# Substitutions at the interface between an antibody Fv and UPF0235 protein ENN35_05665

The target is the bacterial UPF0235 protein ENN35_05665.

Target sequence: MLHITEKNGGVIFAVRVLPRSSRSEIAGLHGGALKVRITAAPVEGKANEACVACIADFLGVPKSRVEIIAGSTAKNKRLFVAGMTRTQVESRINDL

Starting Fv, with heavy (HC) and light (LC) chains each numbered sequentially: VH: QVQLQQSGAELVRPGTSVKISCKASGYTFTTYDIGWVKQRPGHGLEWIGDIWPLLGNTNYNEKFKGKATLTADTSSSTAYMQLSSLTSEDSAVYFCATYRGLISYWGQGTTLTVSS VL: DIQMTQSSSSFSVSLGDRTTITCKASEDIEGLLAWFQQKPGNAPRLLISGDNKLHTGVPSRFSGSGSGKDYTLSITSLQTEDVATYYCQQFHGDSYTFGGGTKLEIK

The two are predicted to dock like this:
């Protein structure tokens, strides 16, 4: 189950990034984190940009509403998504 | 440019109430929480609570439940904090701030003096 | 509530020196911490949040580090404008809590 903190006018949740995958996609849940496959190599900003883009697309929000607030250089990250509720995120996860 | 403009200084007597305003501009008011912070000399900064203007959801520091009431008026992009049953311990500078994941913007502060 | 402790209430350091300010959380906050600078008569100013993200206009001589419960703010090559009180703040839990502040003075 994804743990979602609702605060700051949005939601915070954990993501685990799997780089160098064959395609970009949301790959389910693992250990309380949302797994995100990306094709980009795990170098500097490329993986982060791909992660933000993948999450924004999955949630149906502009990329500007998605920020990595912890773990910028790690596979385990914390993301903040502005203007969303816990229920909205849970609904998208249930459709996986 | 995000700006938070607070109402002016207040001098009030114990046992009364006061309402401090925080007018936001430069961003979509309903998108982010407005938080309130108390600062007394020698006591540092204390978080009072926050409100999400879109839904009116509030979250309070337990210490300030019953003391502070947070509201927001989306039509004027203004958040309010009412402090009730004032005592000398409520004399402080009060800040509003908009908290966004990694970035926050603060109002200029409102000085409240509770004096008999 | 998550308690934030800044063990030093004040430092006196020389211009151009390096200094560090420490902050300890009562539980793991997973890097969800911010550092603020405050000068008398002014609102706090965000310096750093998350994993060492500098706020716009903050000089590169400021940096943050730490994980788990233990965090530091480093200031290299101290300038006169760095005289201020510095606060850490956690935003991990449902409430925000601040450290007690560390006043930086230049000798």
């Amino acid at each position: 189950m994804l743990h979602i903190t609702e605060k700051n006018g949005g939601v915070i949740f954990a993501v685990r990034v799997l780089p160098r995958s064959s395609r970009s996609e949301i790959a389910g849940l693992h250990g309380g984190a949302l797994k995100v496959r990306i094709t980009a190599a795990p170098v500097e900003g490329k993986a982060n940009e791909a992660c933000v883009a993948c999450i924004a697309d999955f949630l149906g929000v502009p990329k500007s509403r998605v920020e990595i607030i912890a773990g910028s250089t790690a596979k385990n990250k914390r993301l903040f998504v502005a203007g969303m509720t816990r229920t909205q995120v849970e609904s998208r996860i249930n459709d996986l | 440019q995000v700006q938070l403009q607070q109402s002016g200084a207040e001098l009030v007597r114990p046992g009364t109430s006061v309402k401090i305003s925080c007018k936001a501009s430069g961003y979509t008011f309903t998108t982010y929480d407005i938080g309130w912070v108390k600062q007394r000399p020698g006591h540092g900064l204390e978080w009072i609570g926050d409100i999400w203007p879109l839904l009116g959801n509030t979250n309070y520091n337990e210490k300030f439940k019953g003391k502070a009431t947070l509201t927001a008026d989306t039509s004027s992009s203004t958040a309010y904090m009412q402090l009730s049953s004032l005592t000398s311990e409520d004399s402080a500078v009060y800040f509003c701030a908009t908290y966004r994941g990694l970035i926050s913007y603060w109002g200029q502060g409102t000085t409240l003096t509770v004096s008999s | 509530d998550i308690q934030m402790t800044q063990s030093s209430s004040s430092f006196s350091v020389s211009l151009g020196d390096r200094t560090t300010i420490t902050c300890k959380a009562s539980e793991d906050i997973e890097g969800l911490l911010a550092w603020f600078q405050q000068k008398p008569g002014n609102a706090p100013r965000l310096l750093i949040s998350g994993d060492n993200k500098l706020h716009t206009g903050v000089p590169s001589r400021f940096s943050g580090s730490g994980s788990g419960k233990d965090y530091t703010l480093s200031i290299t090559s101290l300038q006169t404008e760095d005289v201020a009180t510095y606060y850490c703040q956690q935003f991990h839990g449902d409430s925000y809590t601040f450290g007690g502040g560390t006043k930086l003075e230049i000798k």

All structures and outcomes described here are computational predictions, and none comes from an experiment.

## CDR-H1, CDR-H2 and the light-chain loops

Design 1 substitutes Y to D at HC position 32 and L to V at LC position 32, which is predicted to make binding weaker than in the starting Fv. Initially, HC Y32 rests against target F80 and A82, and LC L32 against target I69. The variant cannot be placed reliably on the target. A charge beside nonpolar residues and a shorter aliphatic side chain could each reduce hydrophobic contact. The starting Fv remains the reference, the best design so far, on which each new one is built.

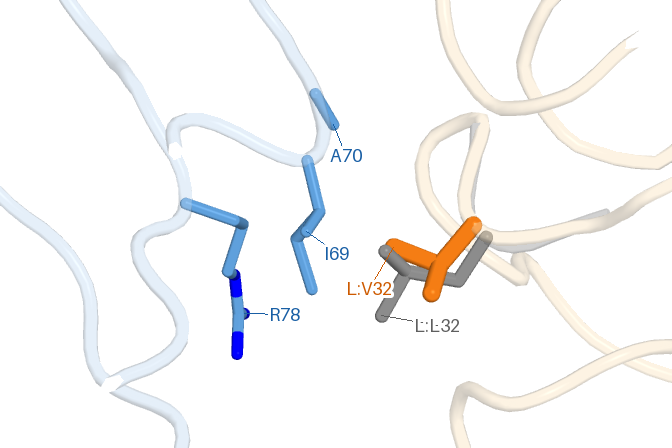
L to V at LC position 32, overlaid on the reference pose, with the old side chain in gray, the new one in orange and target I69, A70 and R78 in blue. Dashes in these pictures mark polar contacts in a single prediction; the description keeps to bonds found in a majority of the models.

Design 2 combines T to R at HC position 31 with F to Y at LC position 91, and the computed consequence is weakened binding. HC T31 only grazes target G9, A82 and G83, as LC F91 does target K7 and I69. The variant has no well-defined binding mode, and these marginal contacts do not explain why. Neither substitution is kept.

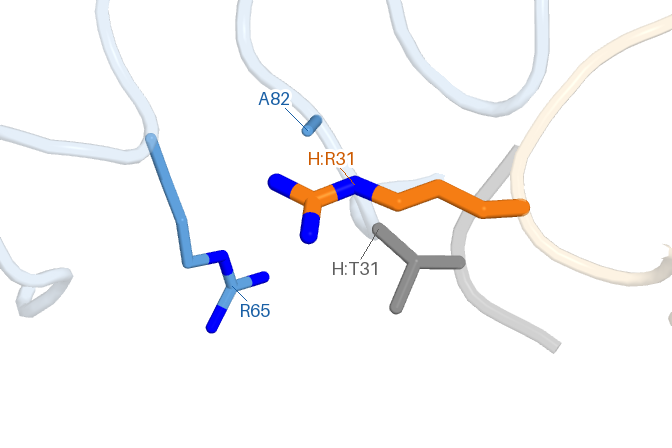
T to R at HC position 31, with target R65 and A82.

Design 3, the variant with N to R at HC position 57, gains predicted affinity. HC N57 in CDR-H2 scarcely reaches target E6, whereas the longer, positively charged arginine forms a salt bridge with it. HC R57 also lies near target R86, but the new attraction appears to outweigh any repulsion between these like charges. This design becomes the reference.

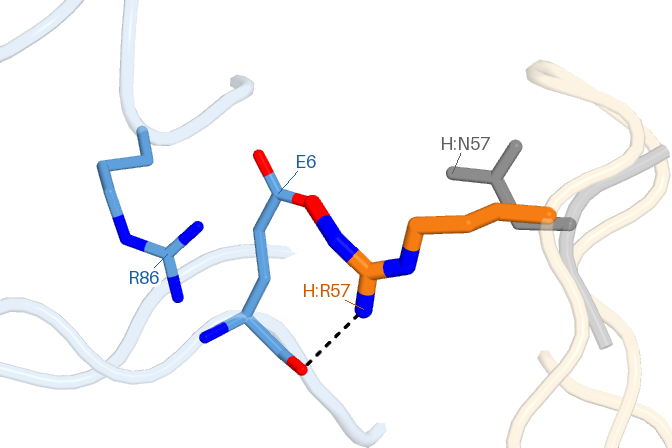
N to R at HC position 57, with target E6 and R86.

## Around target N8 and the I69 strand

Design 4 carries G to S at HC position 101 and H to A at LC position 92, and the expected effect on affinity is strongly detrimental. The backbone of HC G101 hydrogen-bonds to target N8, while LC H92 lightly contacts target K7 and R78. No dependable complex emerges for the variant. Adding a side chain at HC position 101 may disturb the close approach of CDR-H3, although the alanine could also contribute. Both are discarded.

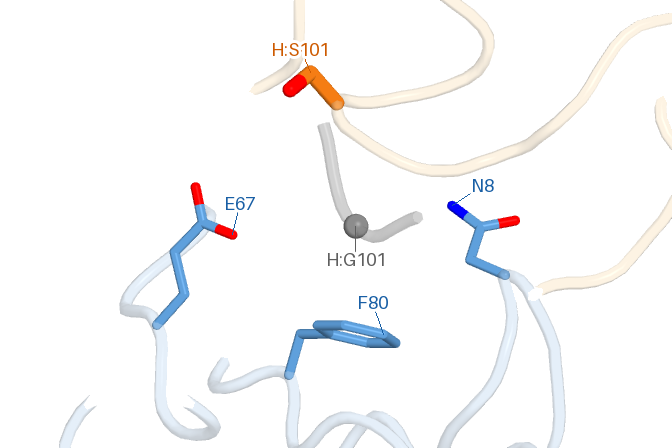
G to S at HC position 101, overlaid on the reference pose, with target N8, E67 and F80.

Design 5 makes Y to F at HC position 99 and D to E at LC position 51, and its modelled affinity comes out behind that of the reference. HC Y99 lies against target N8, which phenylalanine only brushes. LC D51 hydrogen-bonds to the backbone of target I69, G71 and S72, and to the S72 side chain. Glutamate still contacts target A70 and G71 but hydrogen-bonds only to G71, suggesting that the same charge on a longer side chain fits less well. The reference stands.

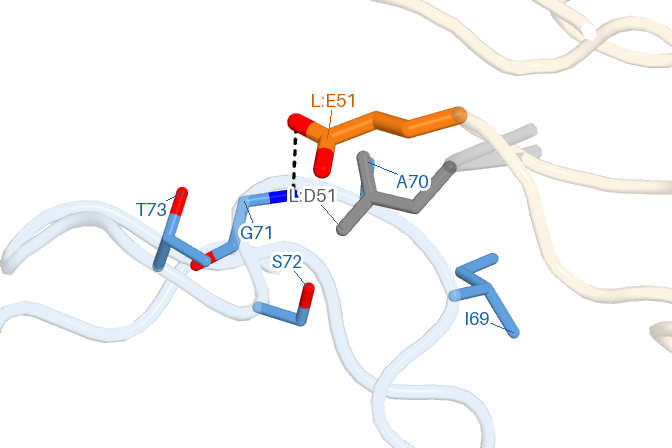
D to E at LC position 51, with target I69, A70, G71, S72 and T73.

In design 6, L to D at HC position 102 would seem to leave predicted affinity far lower. HC L102 in CDR-H3 sits against target I69, and with aspartate the Fv has no reliable placement. This single substitution probably removes a hydrophobic contact while bringing a carboxylate, which is costly to strip of water, against a nonpolar side chain. Leucine is retained.

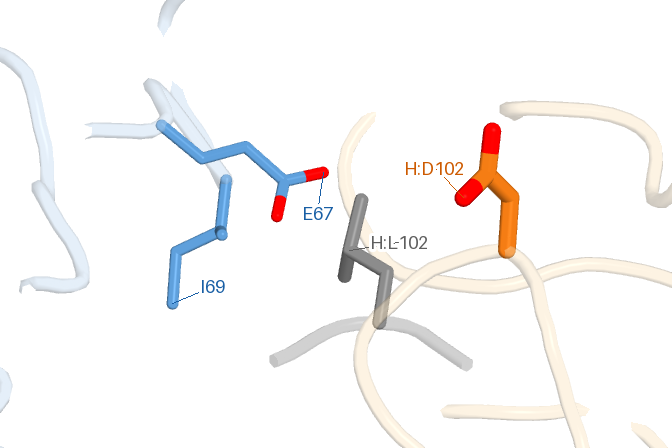
L to D at HC position 102, overlaid on the reference pose, with target E67 and I69.

Design 7 adds G to S at LC position 31 and L to F at LC position 32, which is expected to make binding much weaker. In CDR-L1, G31 just reaches target A70, and L32 fits against target I69 and R78. The variant's position on the target is uncertain. Both replacements add bulk, so crowding against the strand is plausible, though it cannot be assigned to either. Neither is carried forward.

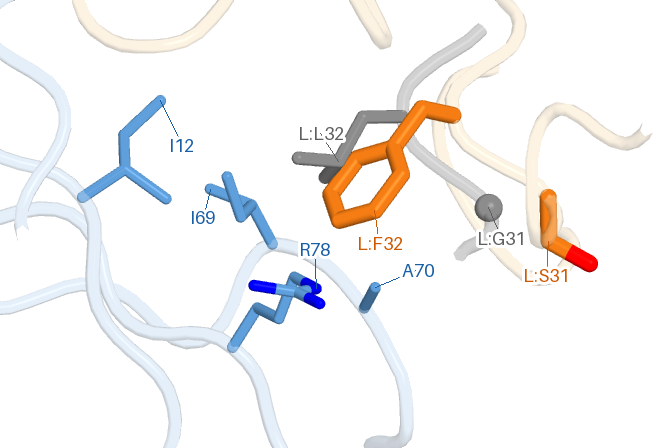
L to F at LC position 32 and G to S at LC position 31, with target I12, I69, A70 and R78.

Design 8 pairs G to W at LC position 50 with D to S at LC position 51, and the predicted consequence is greatly weakened binding. LC G50 skims target I69, next to the hydrogen bonds made by LC D51. The variant yields no trustworthy arrangement. An indole may not fit where glycine sits, and serine may be unable to reproduce the aspartate's bonds to target G71 and S72. The reference is unchanged.

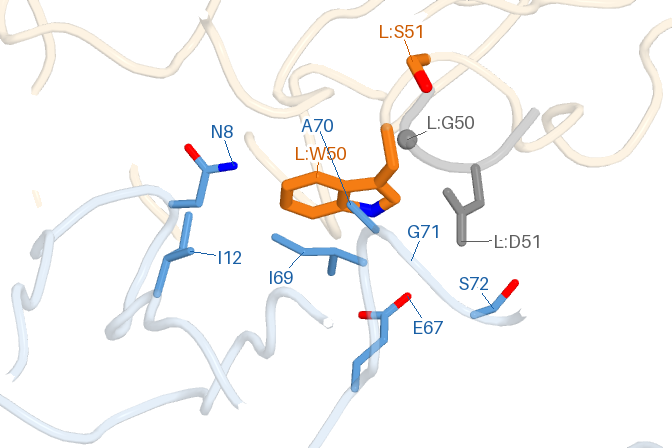
G to W at LC position 50 and D to S at LC position 51, overlaid on the reference pose, with target residues including I69, A70, G71 and S72.

## CDR-H2 and CDR-L3 at the target's loops

Design 9, with T to S at HC position 31 and L to I at HC position 55, gains computed affinity. HC S31 keeps threonine's faint contact with target G9, and HC I55 rests against target T85 as leucine does. The contacts are essentially the same, so they neither explain the gain nor show which substitution produces it. Both pass into the new reference, alongside HC R57.

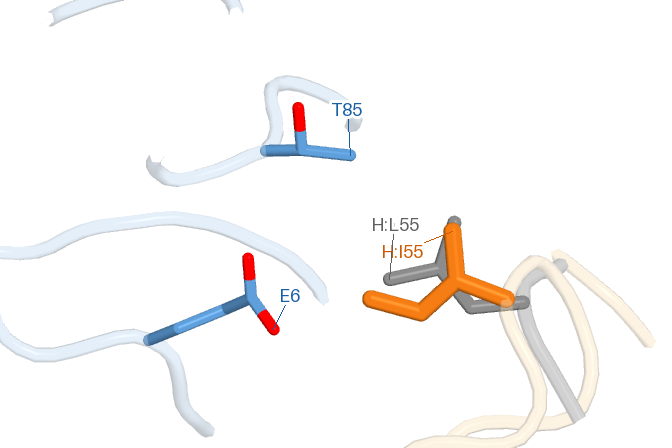
L to I at HC position 55, with target E6 and T85.

Design 10 substitutes S to G at LC position 95, and no effect on affinity is expected. This CDR-L3 residue hydrogen-bonds to target K7 through its backbone, and glycine preserves the bond. The serine hydroxyl therefore seems to contribute little. With no gain, the reference keeps serine.

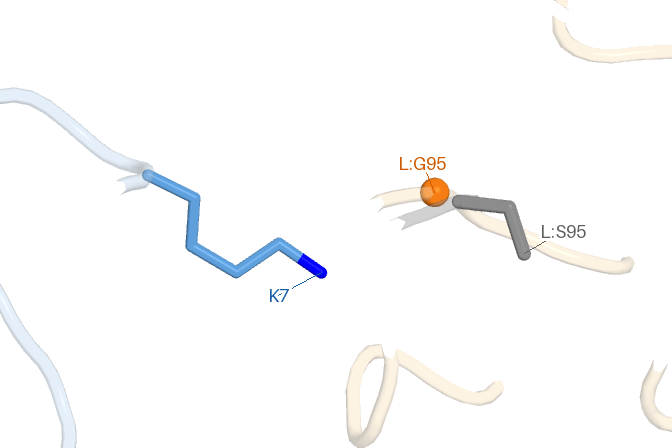
S to G at LC position 95, with target K7.

Design 11 carries W to Y at HC position 52 and Y to H at HC position 99, and its predicted affinity comes out far behind that of the reference. HC W52 spans target E6, G9, G10, G83 and T85, bridging two loops, while the smaller tyrosine covers only G9. HC H99 maintains the contact with target N8. The lost indole surface is the likelier cause, although the substitutions are not tested apart. Both are dropped.

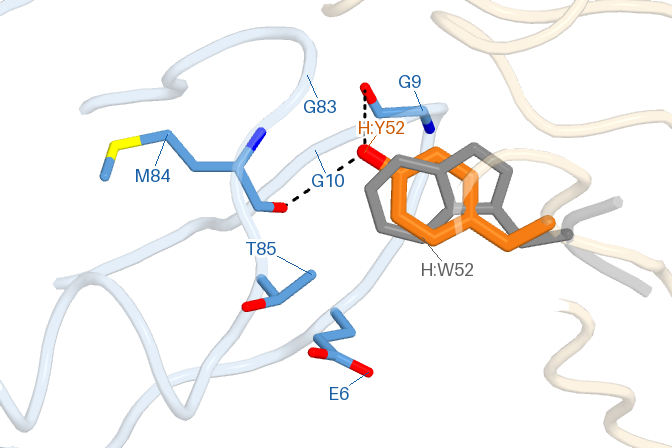
W to Y at HC position 52, with target E6, G9, G10, G83, M84 and T85.

In design 12, G to W at LC position 93 would seem to leave modelled affinity where it was. The backbone hydrogen bond to target K7 persists, and the indole adds no contact of its own. The position apparently has room for a large side chain but draws no benefit from this one, and glycine stays.

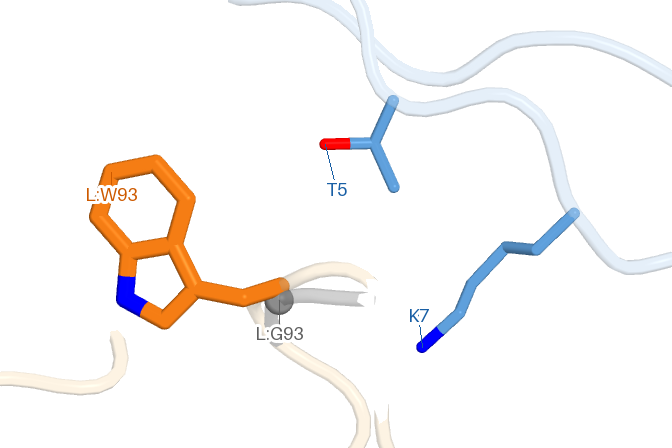
G to W at LC position 93, with target T5 and K7.

Design 13 introduces W to N at HC position 52 and G to Y at LC position 50, which is predicted to make binding much weaker. No convincing complex is obtained. Asparagine is unlikely to cover the target surface around G9, G83 and T85 as tryptophan does, and tyrosine may crowd target I69. This agrees with designs 8 and 11, though neither position is ever changed alone. The reference is retained.

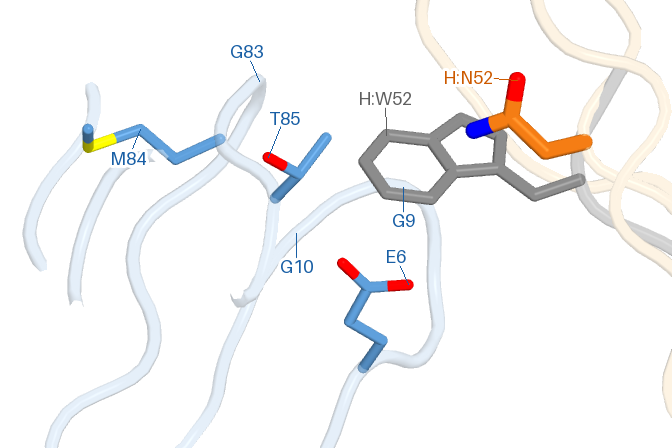
W to N at HC position 52, with target E6, G9, G10, G83, M84 and T85.

## The target's strands and the rim of the interface

Design 14 combines L to M at HC position 102 with K to R at LC position 53, and the computed consequence is preserved binding. HC M102 keeps leucine's contact with target I69 and also reaches F80. LC R53 retains lysine's salt bridge to target E67 and lies against that residue as well. Each replacement conserves the original chemistry, which may explain why methionine is tolerated where aspartate is not. Neither is adopted.

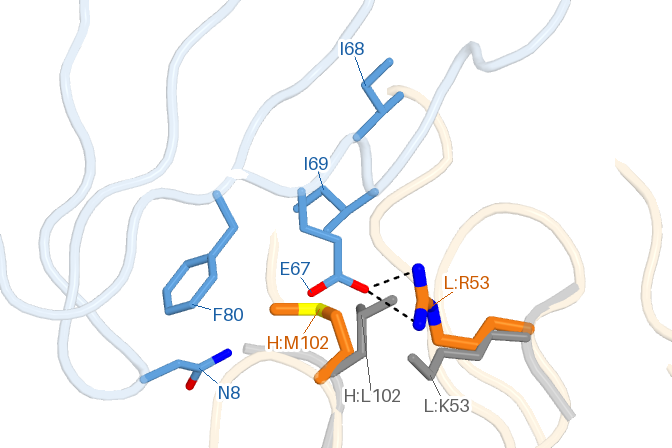
L to M at HC position 102 and K to R at LC position 53, with target N8, E67, I68, I69 and F80.

Design 15, the variant with D to N at LC position 94, keeps its predicted affinity. LC D94 makes only glancing contact with target T5, K7 and R86, and asparagine does the same while also brushing E6. The aspartate forms no salt bridge with either basic residue, so its charge appears dispensable. The reference does not change.

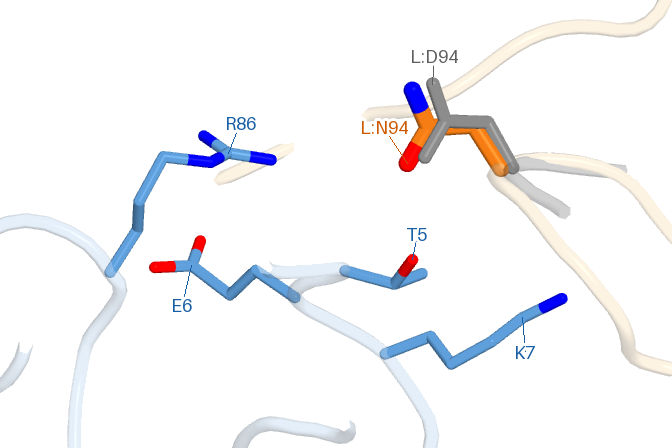
D to N at LC position 94, with target T5, E6, K7 and R86.

Design 16 makes Y to G at HC position 32 and H to F at LC position 92, and the expected effect on affinity is beneficial. In the current reference, HC Y32 no longer has a consistent target contact, and the glycine only grazes target N8 and G9. LC H92 lightly touches target T5, K7 and R78, whereas phenylalanine settles against R78. Its neighbor, LC F91, now lies against target K7. Aromatic rings suit the long, cationic side chains of arginine and lysine, so CDR-L3 may account for the gain, but the glycine could contribute too. This design becomes the reference.

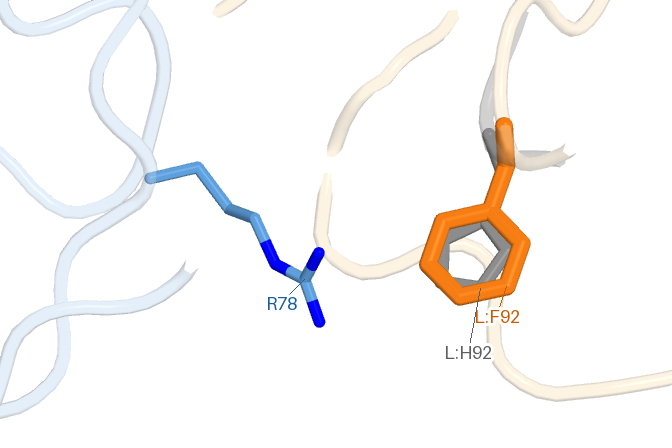
H to F at LC position 92, with target R78.

Design 17 substitutes L to Y at HC position 54, and its computed affinity comes out about even with the reference. HC L54 only just meets target G83, and tyrosine extends this loose contact to T85. Neither side chain seems to engage the target enough to matter, and leucine is kept.

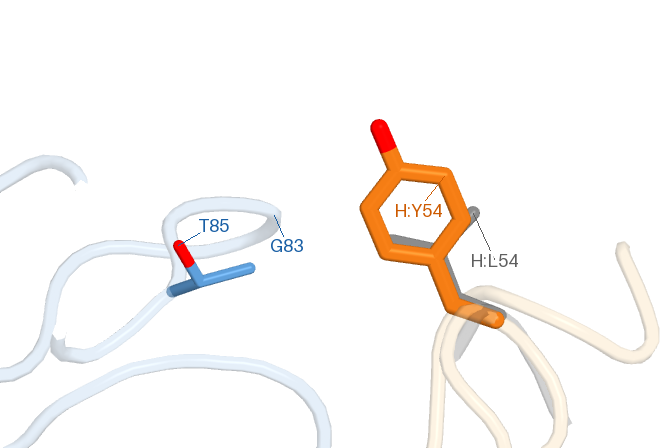
L to Y at HC position 54, with target G83 and T85.

In design 18, G to L at HC position 32 and D to V at LC position 51 would seem to leave predicted affinity far lower. HC L32 skims target N8 and G9, as glycine does. LC V51 has no lasting target contact, giving up the aspartate's interactions from I69 to S72. Elsewhere, HC G101 loses its hydrogen bonds to target N8, and HC W52 its contact with target G10. Removing the polar anchor may shift the whole Fv, though the added leucine could also do so. Neither substitution is kept.

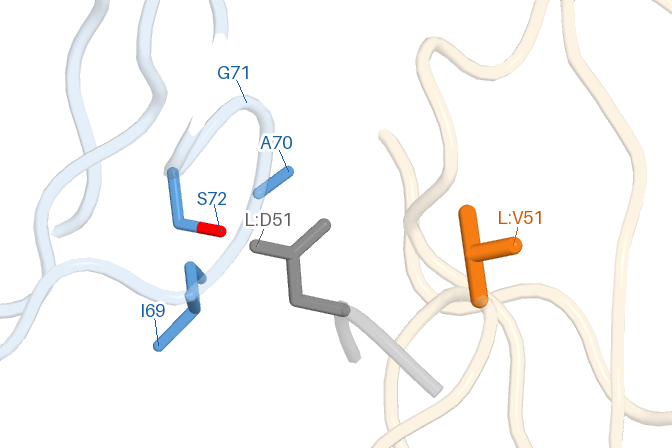
D to V at LC position 51, with target I69, A70, G71 and S72.

## The interface as a whole

Design 16 is the best overall, with a confidently modelled interface and far better predicted binding than the starting Fv. Its HC carries T to S at position 31, Y to G at position 32, L to I at position 55 and N to R at position 57. Its LC carries H to F at position 92.

Final sequence: VH: QVQLQQSGAELVRPGTSVKISCKASGYTFTSGDIGWVKQRPGHGLEWIGDIWPLIGRTNYNEKFKGKATLTADTSSSTAYMQLSSLTSEDSAVYFCATYRGLISYWGQGTTLTVSS VL: DIQMTQSSSSFSVSLGDRTTITCKASEDIEGLLAWFQQKPGNAPRLLISGDNKLHTGVPSRFSGSGSGKDYTLSITSLQTEDVATYYCQQFFGDSYTFGGGTKLEIK

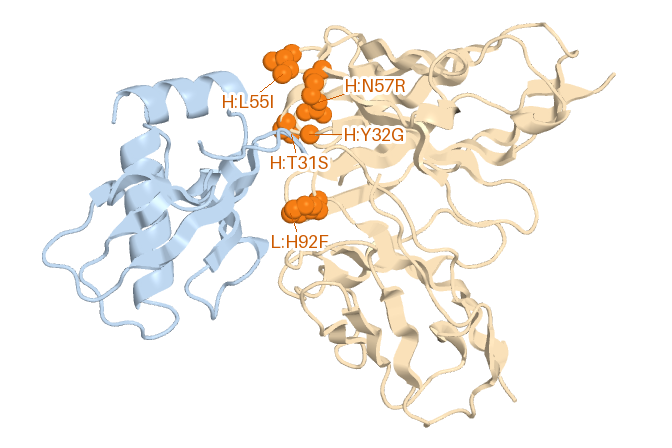
The final complex, with the target in pale blue, the Fv in pale orange and the side chains that differ from the start as orange spheres.

At the target loop from E6 to G10, the predictions favor arginine at HC position 57 to pair with E6, the only gain traced to a single substitution. They also appear to favor the broad ring of HC W52 and glycine at HC position 101, whose backbone meets target N8. HC D33, HC Y99 and LC Y96 also engage N8, and the aliphatic HC I55 covers nearby target T85. Target K7 is held largely by the CDR-L3 backbone, with the rings of LC F91 and Y96 alongside.

Along the target's strands, the predictions favor aliphatic side chains against I69, namely leucine at LC position 32 and leucine or methionine at HC position 102. They point to aspartate at LC position 51 for hydrogen bonds to target G71 and S72, and accept lysine or arginine at LC position 53 opposite target E67. Target R78 is met by the acidic LC E30 and the aromatic LC F92.

The clearest thing to avoid is aspartate at HC position 102. Paired substitutions also argue, less directly, against shrinking HC W52, replacing LC D51, or adding bulk at LC G31, LC L32, LC G50 or HC G101. The substitutions tried at HC position 54 and LC positions 93 to 95 are tolerated but bring no predicted gain.